# Shaping a minibinder against a viral prolyl 4-hydroxylase domain protein

The binder covers a mostly helical surface of its target, a prolyl 4-hydroxylase alpha subunit Fe(2+) 2OG dioxygenase domain-containing protein from a viral metagenome. Hydrophobic side chains lie in the middle of this surface, with charged ones, mainly lysines, around the edge.

Target sequence: MTTIKEYPNILPNILCHDIIKYFNHENVNTFLIPKNNSKWNKTEIMLYKMLLTHINNFKKELLQELNNSEVCDIFSALNTKIFLDNFKMIKLSAMDTETFLNNYEKTNNRYNLLTFIFYLNDVSNGGEIIYKNDTIIKPEKGKLVIFADNLPNMYKCKLPLSDSQYIITGQITEVIS

Starting binder, 69 residues: SIGYEPDMTDEEVEEHREALKESLAQLERKLERLEADEDAEEEEVQFQRDIVEFMREILEDFEEEVRNR

Co-folded model of the target and the binder:
């Protein structure tokens, strides 16, 4: 698993629960966490700190595998100017047709590099990611997953079957000028 | 604040307060273990400190909202 990494137990369980409650107050299935909002500010800052810490860990793990050209390309890109836009909260159910597949639209010289997922709840049946047709990543409350998503069709998502699935996700993009 | 709802009963408030306190206590115990471990990576210890500080602030914010309800 050279370009997908799992970091379990990153979010405390009570925080996952409380984020879901806040999200449900918005009464939508997709919600962009606003920047500089008094309701969300502390949560957004903490999620950002958690993500940055684990992007650094991800880079360190890639450094050990630079003989692989794919890994080398990702590592090099991570040392350039990269961007994170707003965190997106998503609620999925078996009735939905929406997936969080790479729907990257190239604008302003931005290219998708990594995708991350914070899982806010357990889903016992469904909700898996199949990465590069061989690695299966299961939803797990409090887990952060980071993976390379710089090529089309790198992963497939299975719909959650036993429970609604709650995640916070986003993309890290590189800017090429 | 996160976790607080204006229509919570007194019983729901107490239950949530205890859940926050238990979560914080678990995080603080992990921090104590990491700080005592000579082999722990400094980045891991600092991450745990940041989580503990954040959860302390969450508990403080919850208590403030309860006082002002």
């Amino acid at each position: 698993m050279t370009t997908i990494k799992e970091y379990p137990n990153i979010l405390p369980n009570i925080l996952c629960h409380d984020i879901i409650k806040y999200f449900n107050h918005e009464n939508v299935n997709t919600f962009l966490i606003p920047k500089n909002n008094s309701k969300w500010n502390k949560t957004e800052i903490m999620l950002y700190k958690m993500l940055l810490t684990h992007i650094n860990n991800f880079k360190k793990e890639l450094l050990q595998e630079l003989n692989n050209s794919e890994v080398c390309d990702i590592f090099s890109a991570l040392n350039t100017k990269i961007f994170l836009d707003n965190f997106k909260m998503i609620k999925l159910s078996a009735m939905d047709t929406e997936t969080f597949l790479n729907n990257y639209e190239k604008t302003n010289n931005r290219y998708n590099l990594l995708t991350f997922i914070f899982y806010l709840n357990d889903v016992s049946n469904g909700g898996e990611i199949i990465y590069k047709n061989d690695t299966i990543i299961k939803p797990e409350k409090g887990k952060l997953v980071i993976f390379a998503d710089n090529l089309p069709n790198m992963y497939k998502c299975k719909l959650p079957l036993s429970d609604s699935q709650y995640i916070i996700t986003g993309q890290i993009t590189e800017v090429i000028s | 604040s996160i976790g607080y709802e204006p229509d919570m009963t007194d019983e729901e408030v107490e239950e949530h307060r205890e859940a926050l306190k238990e979560s914080l206590a678990q995080l603080e115990r992990k921090l104590e273990r990491l700080e005592a471990d000579e082999d722990a990576e400094e980045e891991e210890v600092q991450f745990q400190r940041d989580i503990v500080e954040f959860m302390r602030e969450i508990l403080e914010d919850f208590e403030e909202e309860v006082r002002n309800r």

The binder's second helix lays Phe47, Ile51 and Phe54 across a patch that includes the target's Pro12, Leu15, Met46 and Met50. Its first helix passes the target's Ile14 and Asp18, and its N-terminal loop lies by the target's Lys21 and Tyr22.

All structures and binding effects described here come from computational prediction, with none measured at the bench. Each step mutates the working design, the best so far, and is compared with it.

## Step 1: Ile2Phe + Met55Phe

With Ile2Phe + Met55Phe, computed binding goes down sharply. In the N-terminal loop, Phe2 keeps isoleucine's packing against the target's Asp18, Ile19 and Tyr22 and adds Leu15 and Trp40, but loses its backbone hydrogen bond to Tyr22. On the second helix, Phe55 reaches the target's Ile14 as well as Pro12. These broader contacts do not explain the drop, and both mutations are discarded.

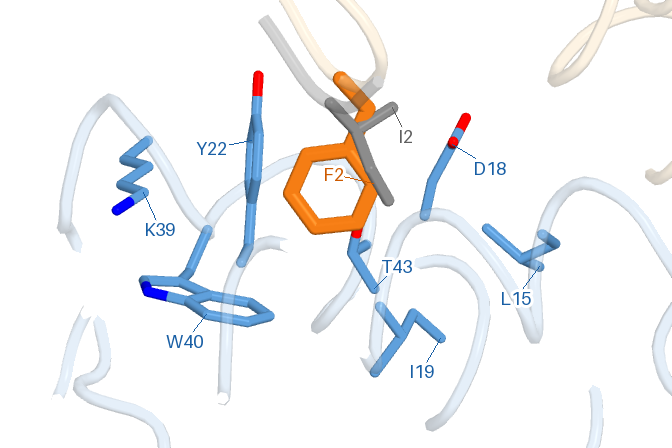
Ile2Phe near the target's Leu15, Asp18, Ile19, Tyr22 and Trp40, with the old side chain gray, the new one orange and target residues blue. Dashes in these pictures mark polar contacts in a single prediction; only those that persist from model to model count as bonds in the text.

## Step 2: His16Phe + Asp50Gln

The His16Phe + Asp50Gln variant ranks far lower. On the first helix, His16 touches the target's Ile14 and hydrogen-bonds to Asp18. Phenylalanine preserves only the packing, since its ring has no hydrogen-bond donor. Binder position 50 grazes the target both before and after. The lost bond is a plausible cause, though the mutations are not separated, and neither is kept.

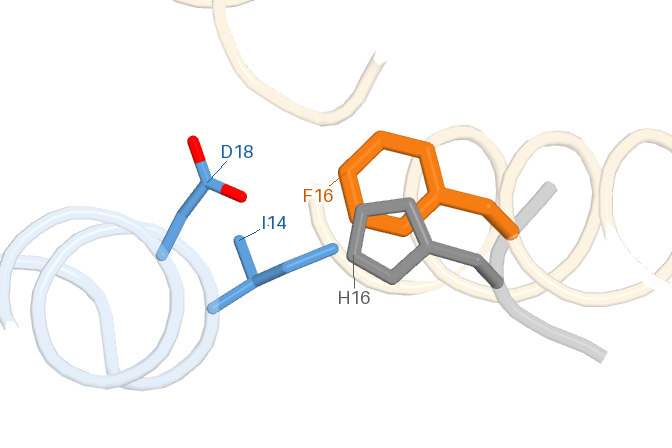
His16Phe beside the target's Ile14 and Asp18.

## Step 3: Ser23Arg + Phe54Trp

Predicted affinity decreases steeply with Ser23Arg + Phe54Trp. Originally, the binder's Ser23 rests against the target's Ile14, and Phe54 sits among the target's Leu15, Lys42, Thr43 and Met46. The variant cannot be placed reliably, so its contacts are unknown. Either larger side chain might crowd the interface, and the working design stands.

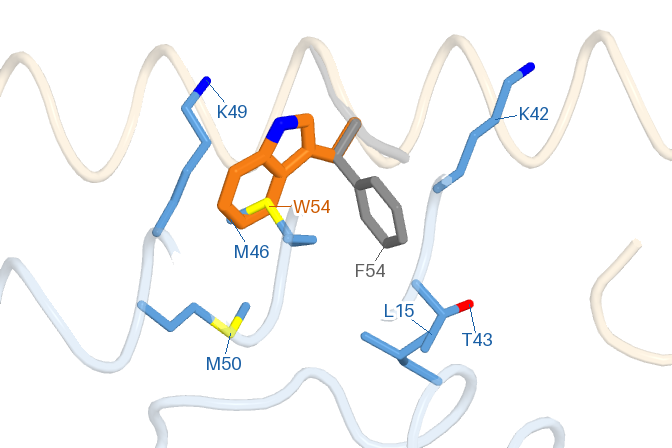
Phe54Trp, laid onto the earlier design's pose, among the target's Leu15, Lys42, Thr43 and Met46.

## Step 4: Phe47Tyr + Ile51Phe

Computed binding goes up with Phe47Tyr + Ile51Phe, a pair one turn apart on the second helix. Tyr47 stays on the target's Met50 and Thr53, giving up Ile10 and His54 for Met46. Phe51 retains isoleucine's contacts with the target's Pro12 and Met50 and also reaches Met46. Flexible methionine side chains mould well to aromatic rings, which may account for the gain. Both mutations enter the working design.

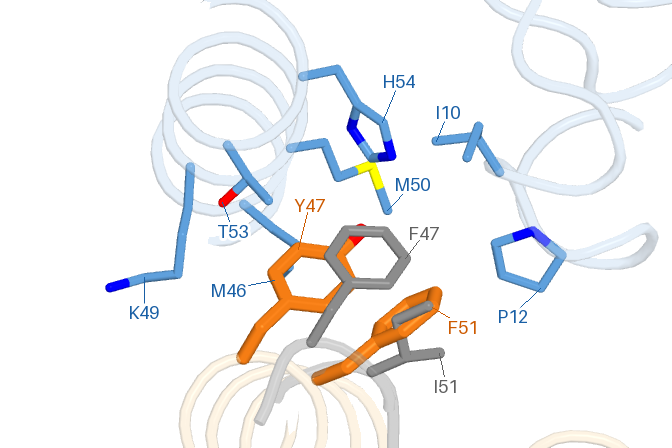
Phe47Tyr and Ile51Phe by the target's Ile10, Pro12, Met46, Met50, Thr53 and His54.

## Step 5: Ile2Leu + Glu5Asp + Ala19Lys

The combination Ile2Leu + Glu5Asp + Ala19Lys ranks higher. In the current pose, Ile2 touches the target's Asp18, Ile19, Lys39 and Trp40, whereas Leu2 lies against Asp18 and Tyr22 and restores the backbone hydrogen bond to Tyr22. The shorter Asp5 adds a salt bridge to its contact with the target's Lys21. Lys19, on the first helix, touches the target's Ile14 as alanine does. A better-seated N-terminal loop is one explanation, but no single mutation can be credited. All three are carried forward.

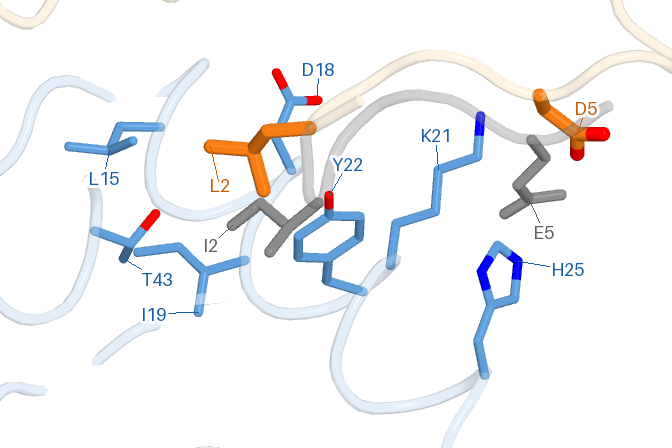
Ile2Leu and Glu5Asp near the target's Asp18, Ile19, Lys21 and Tyr22.

## Step 6: Met8Trp

Met8Trp leaves predicted affinity about unchanged. The loop methionine only brushes the target's Lys21, while tryptophan settles against it, and the binder's Leu2 shifts from the target's Asp18 toward Lys39, Trp40 and Thr43. Covering a flexible lysine at the edge apparently adds little, so Met8 stays.

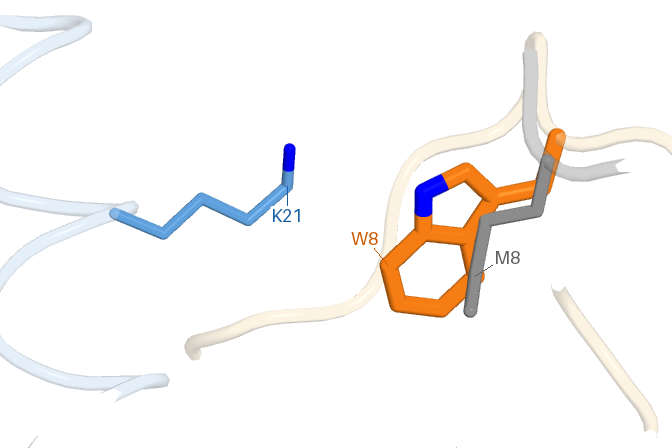
Met8Trp next to the target's Lys21.

## Step 7: Phe51Leu

Computed binding goes down with Phe51Leu. The phenyl ring spans the target's Pro12, Met46 and Met50, but leucine reaches only Pro12. This single mutation shows that position 51 matters in the model, probably because the smaller side chain leaves the methionines less well covered. Phe51 is retained.

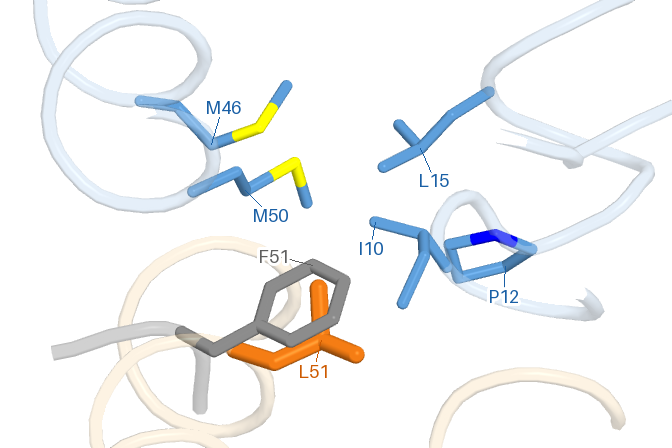
Phe51Leu facing the target's Pro12, Met46 and Met50.

## Step 8: Gln26Arg + Phe51Ile

Gln26Arg + Phe51Ile ranks lower. Position 26, on the first helix, makes no lasting contact with the target as either residue. Ile51 touches the target's Pro12, Met46 and Met50, just as phenylalanine does, so the partners alone do not explain the loss. A flat ring may fit them more closely than a branched chain, in line with step 7, though an indirect effect of Arg26 is possible. Neither mutation is adopted.

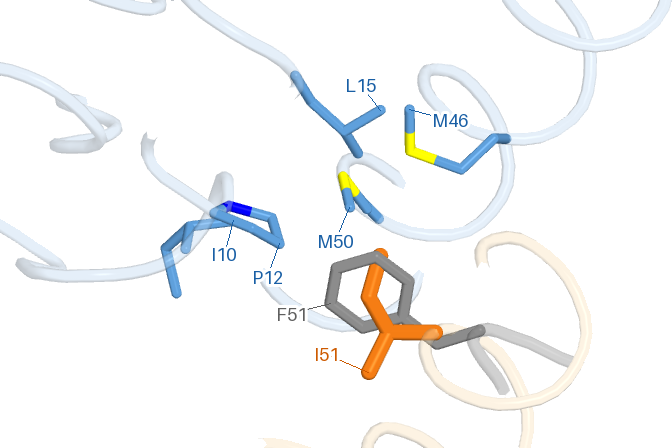
Phe51Ile against the target's Pro12, Met46 and Met50.

## Step 9: Asp5Pro + Leu20Tyr + Asp50Phe

With Asp5Pro + Leu20Tyr + Asp50Phe, predicted affinity decreases. On the first helix, Tyr20 extends leucine's contact with the target's Ile14 to Leu15 and Asp18, and hydrogen-bonds to Asp18. Meanwhile Pro5 and Phe50 still touch the target's Lys21 and Lys49, respectively, but cannot form the salt bridges the aspartates make there. Losing those charge pairs may outweigh anything the tyrosine offers. The set is dropped.

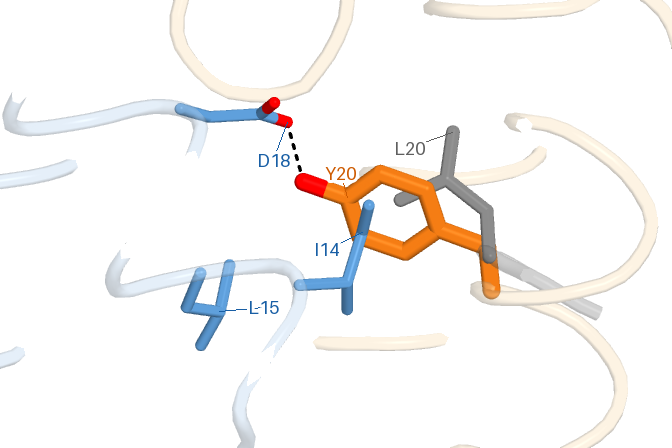
Leu20Tyr beside the target's Ile14, Leu15 and Asp18.

## Step 10: Glu41Asp

Computed binding holds roughly steady with Glu41Asp. From the loop between the binder's helices, either acid forms a salt bridge with the target's Lys60. The lysine's flexibility presumably makes up for the shorter side chain. Glu41 remains in the working design.

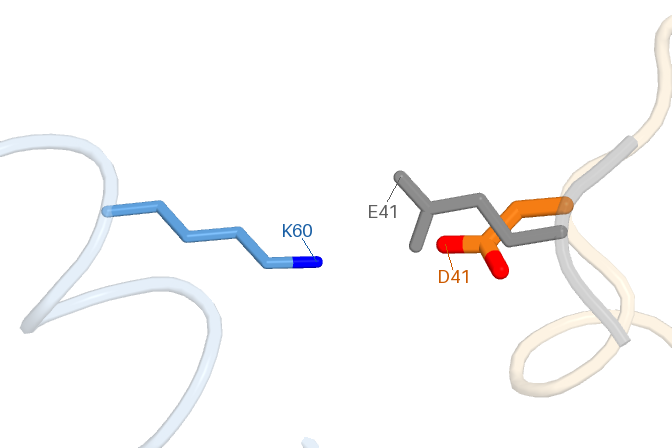
Glu41Asp with the target's Lys60.

## Step 11: Glu41Tyr

Glu41Tyr ranks about level with the working design. Tyrosine gives up the salt bridge to the target's Lys60 and finds no stable contact in its place. That bridge therefore seems to contribute little, as is common for charge pairs exposed to water. The mutation is not taken up.

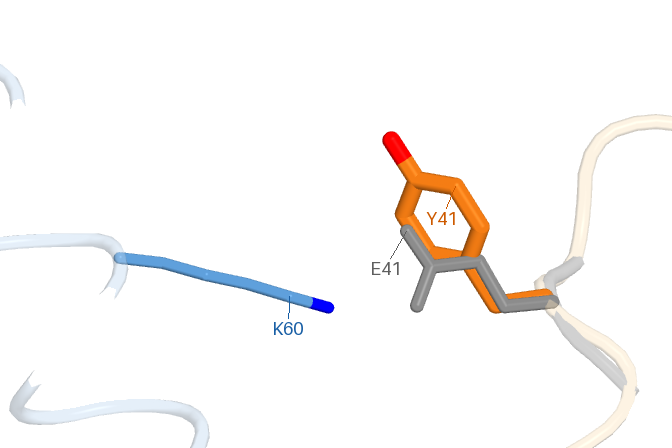
Glu41Tyr near the target's Lys60.

## Step 12: Leu2Val + Asp5Gly + Phe51Trp

Leu2Val + Asp5Gly + Phe51Trp brings a large decrease in predicted affinity. Val2 still touches the target's Tyr22 but loses Asp18 and the backbone hydrogen bond, and Gly5 lets go of the target's Lys21. Trp51 adds the target's Leu11 and Leu15 to phenylalanine's partners. A loosened N-terminal loop, an oversized ring or both could be responsible. The working design is unchanged.

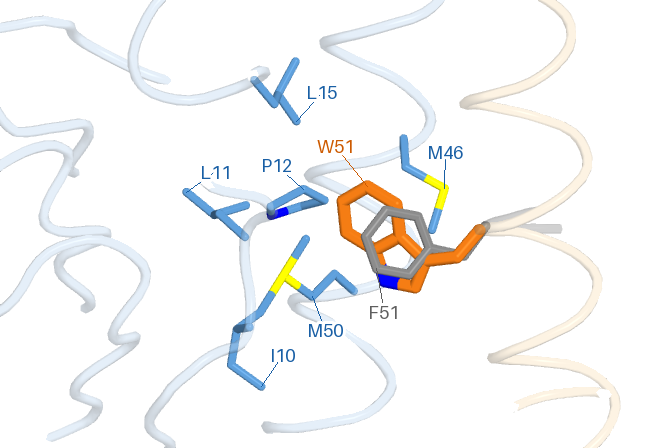
Phe51Trp among the target's Leu11, Pro12, Leu15, Met46 and Met50.

## Step 13: Leu2Tyr + Gly3Gln + Met8Arg

The loop variant Leu2Tyr + Gly3Gln + Met8Arg ranks much lower. Tyr2 loses leucine's hold on the target's Asp18 and Tyr22. Position 3 moves from skimming the target's Asp18 and Lys21 to skimming Tyr22 and His25, and Arg8 brings a positive charge close to Lys21. Charge repulsion and the loss of glycine's backbone freedom may both help unseat the loop. All three are rejected.

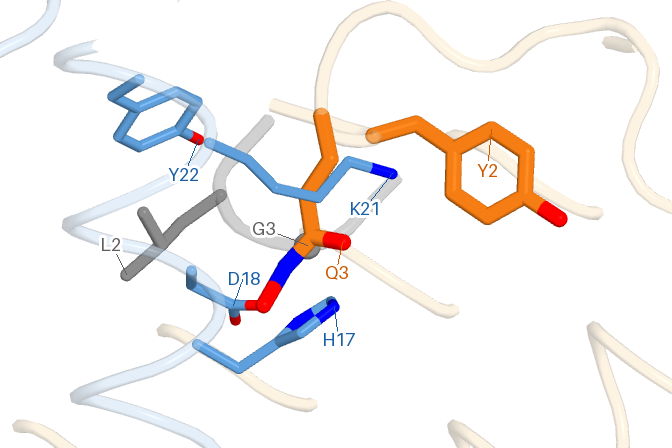
Leu2Tyr and Gly3Gln near the target's Asp18, Lys21 and Tyr22, with the old binder laid onto the new pose.

## Step 14: His16Asn

Computed binding goes down a long way with His16Asn. Asparagine keeps the hydrogen bond to the target's Asp18 but loses histidine's packing against it. That packing also disappears harmlessly in steps 6 and 11, so it is an incomplete explanation. Together with step 2, the result suggests that the site favors a residue with both a ring and a hydrogen-bond donor. His16 stays.

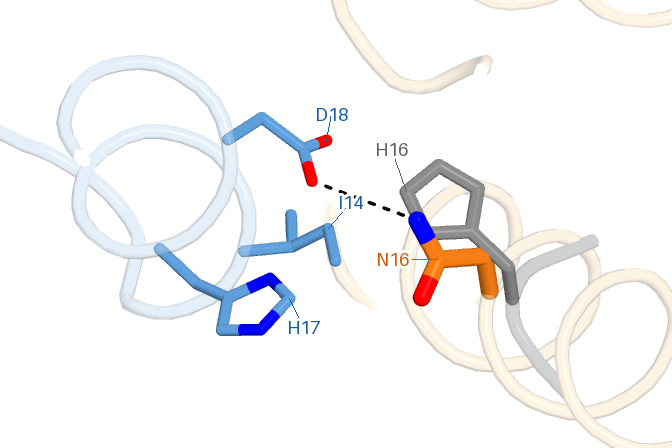
His16Asn by the target's Ile14, His17 and Asp18.

## Step 15: Ile58Tyr

Predicted affinity increases with Ile58Tyr. On the second helix, one turn beyond Phe54, isoleucine has no consistent target contact. Tyrosine reaches the target's Leu15 and Asp18 and hydrogen-bonds to Asp18, while the binder's Leu2 gains contact with the target's Lys39, Trp40 and Thr43. A ring tipped with a hydroxyl likely suits this spot, where a hydrophobic side chain adjoins an acid. Tyr58 joins the working design.

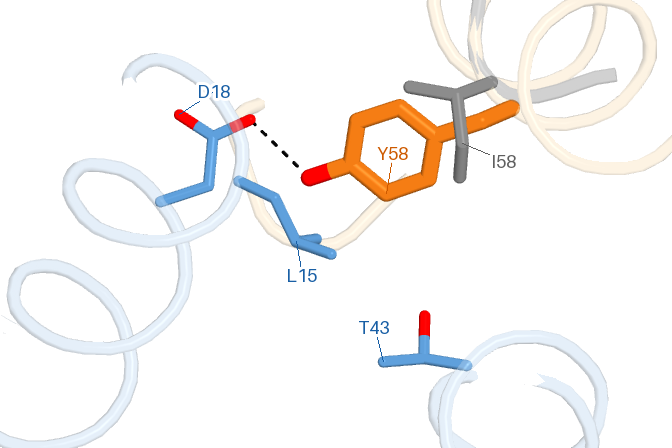
Ile58Tyr with the target's Leu15, Asp18 and Thr43.

## The resulting design

The best design overall carries Ile2Leu + Glu5Asp + Ala19Lys + Phe47Tyr + Ile51Phe + Ile58Tyr. It ranks far higher than the starting binder, and its interface is predicted with confidence.

Final sequence: SLGYDPDMTDEEVEEHREKLKESLAQLERKLERLEADEDAEEEEVQYQRDFVEFMREYLEDFEEEVRNR

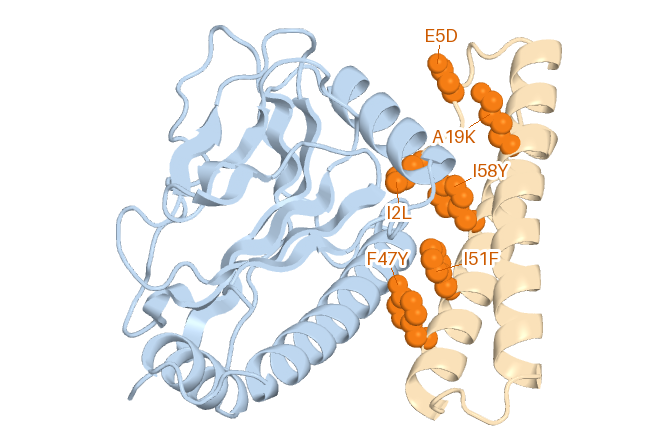
The whole final complex, with the target pale blue, the binder pale orange and side chains that differ from the start as orange spheres.

## What this target wants from a binder

The predictions favor aromatic side chains along the binder's second helix. Tyr47 and Phe51 cover the target's Met46 and Met50, Phe54 lies between the target's Leu15 and Met46, and Tyr58 extends the row to Asp18. At position 51, phenylalanine is preferred to leucine and probably to isoleucine. Tryptophan at 51 or 54 appears only in much lower-ranking combinations, so it calls for caution.

Around the target's Ile14, Leu15 and Asp18, the predictions favor rings that can donate a hydrogen bond, specifically histidine at binder position 16 and tyrosine at 58. Both are supported by single mutations. Similar contacts from Tyr20 are not enough to lift its variant.

In the N-terminal loop, the favored pairing is Leu2 by the target's Tyr22 and Asp5 by Lys21, although neither is tested alone. Binder acids complement the target's lysines, with Asp50 facing Lys49, Asp61 facing Lys42 and Glu65 facing Lys39. The bridge from the binder's Glu41 to Lys60 appears dispensable.

The predictions argue most directly against replacing His16 or shrinking Phe51. On the weaker evidence of combined mutations, they also disfavor an aromatic residue at binder position 2, removing the acids at 5 and 50, and placing a positive charge beside the target's Lys21.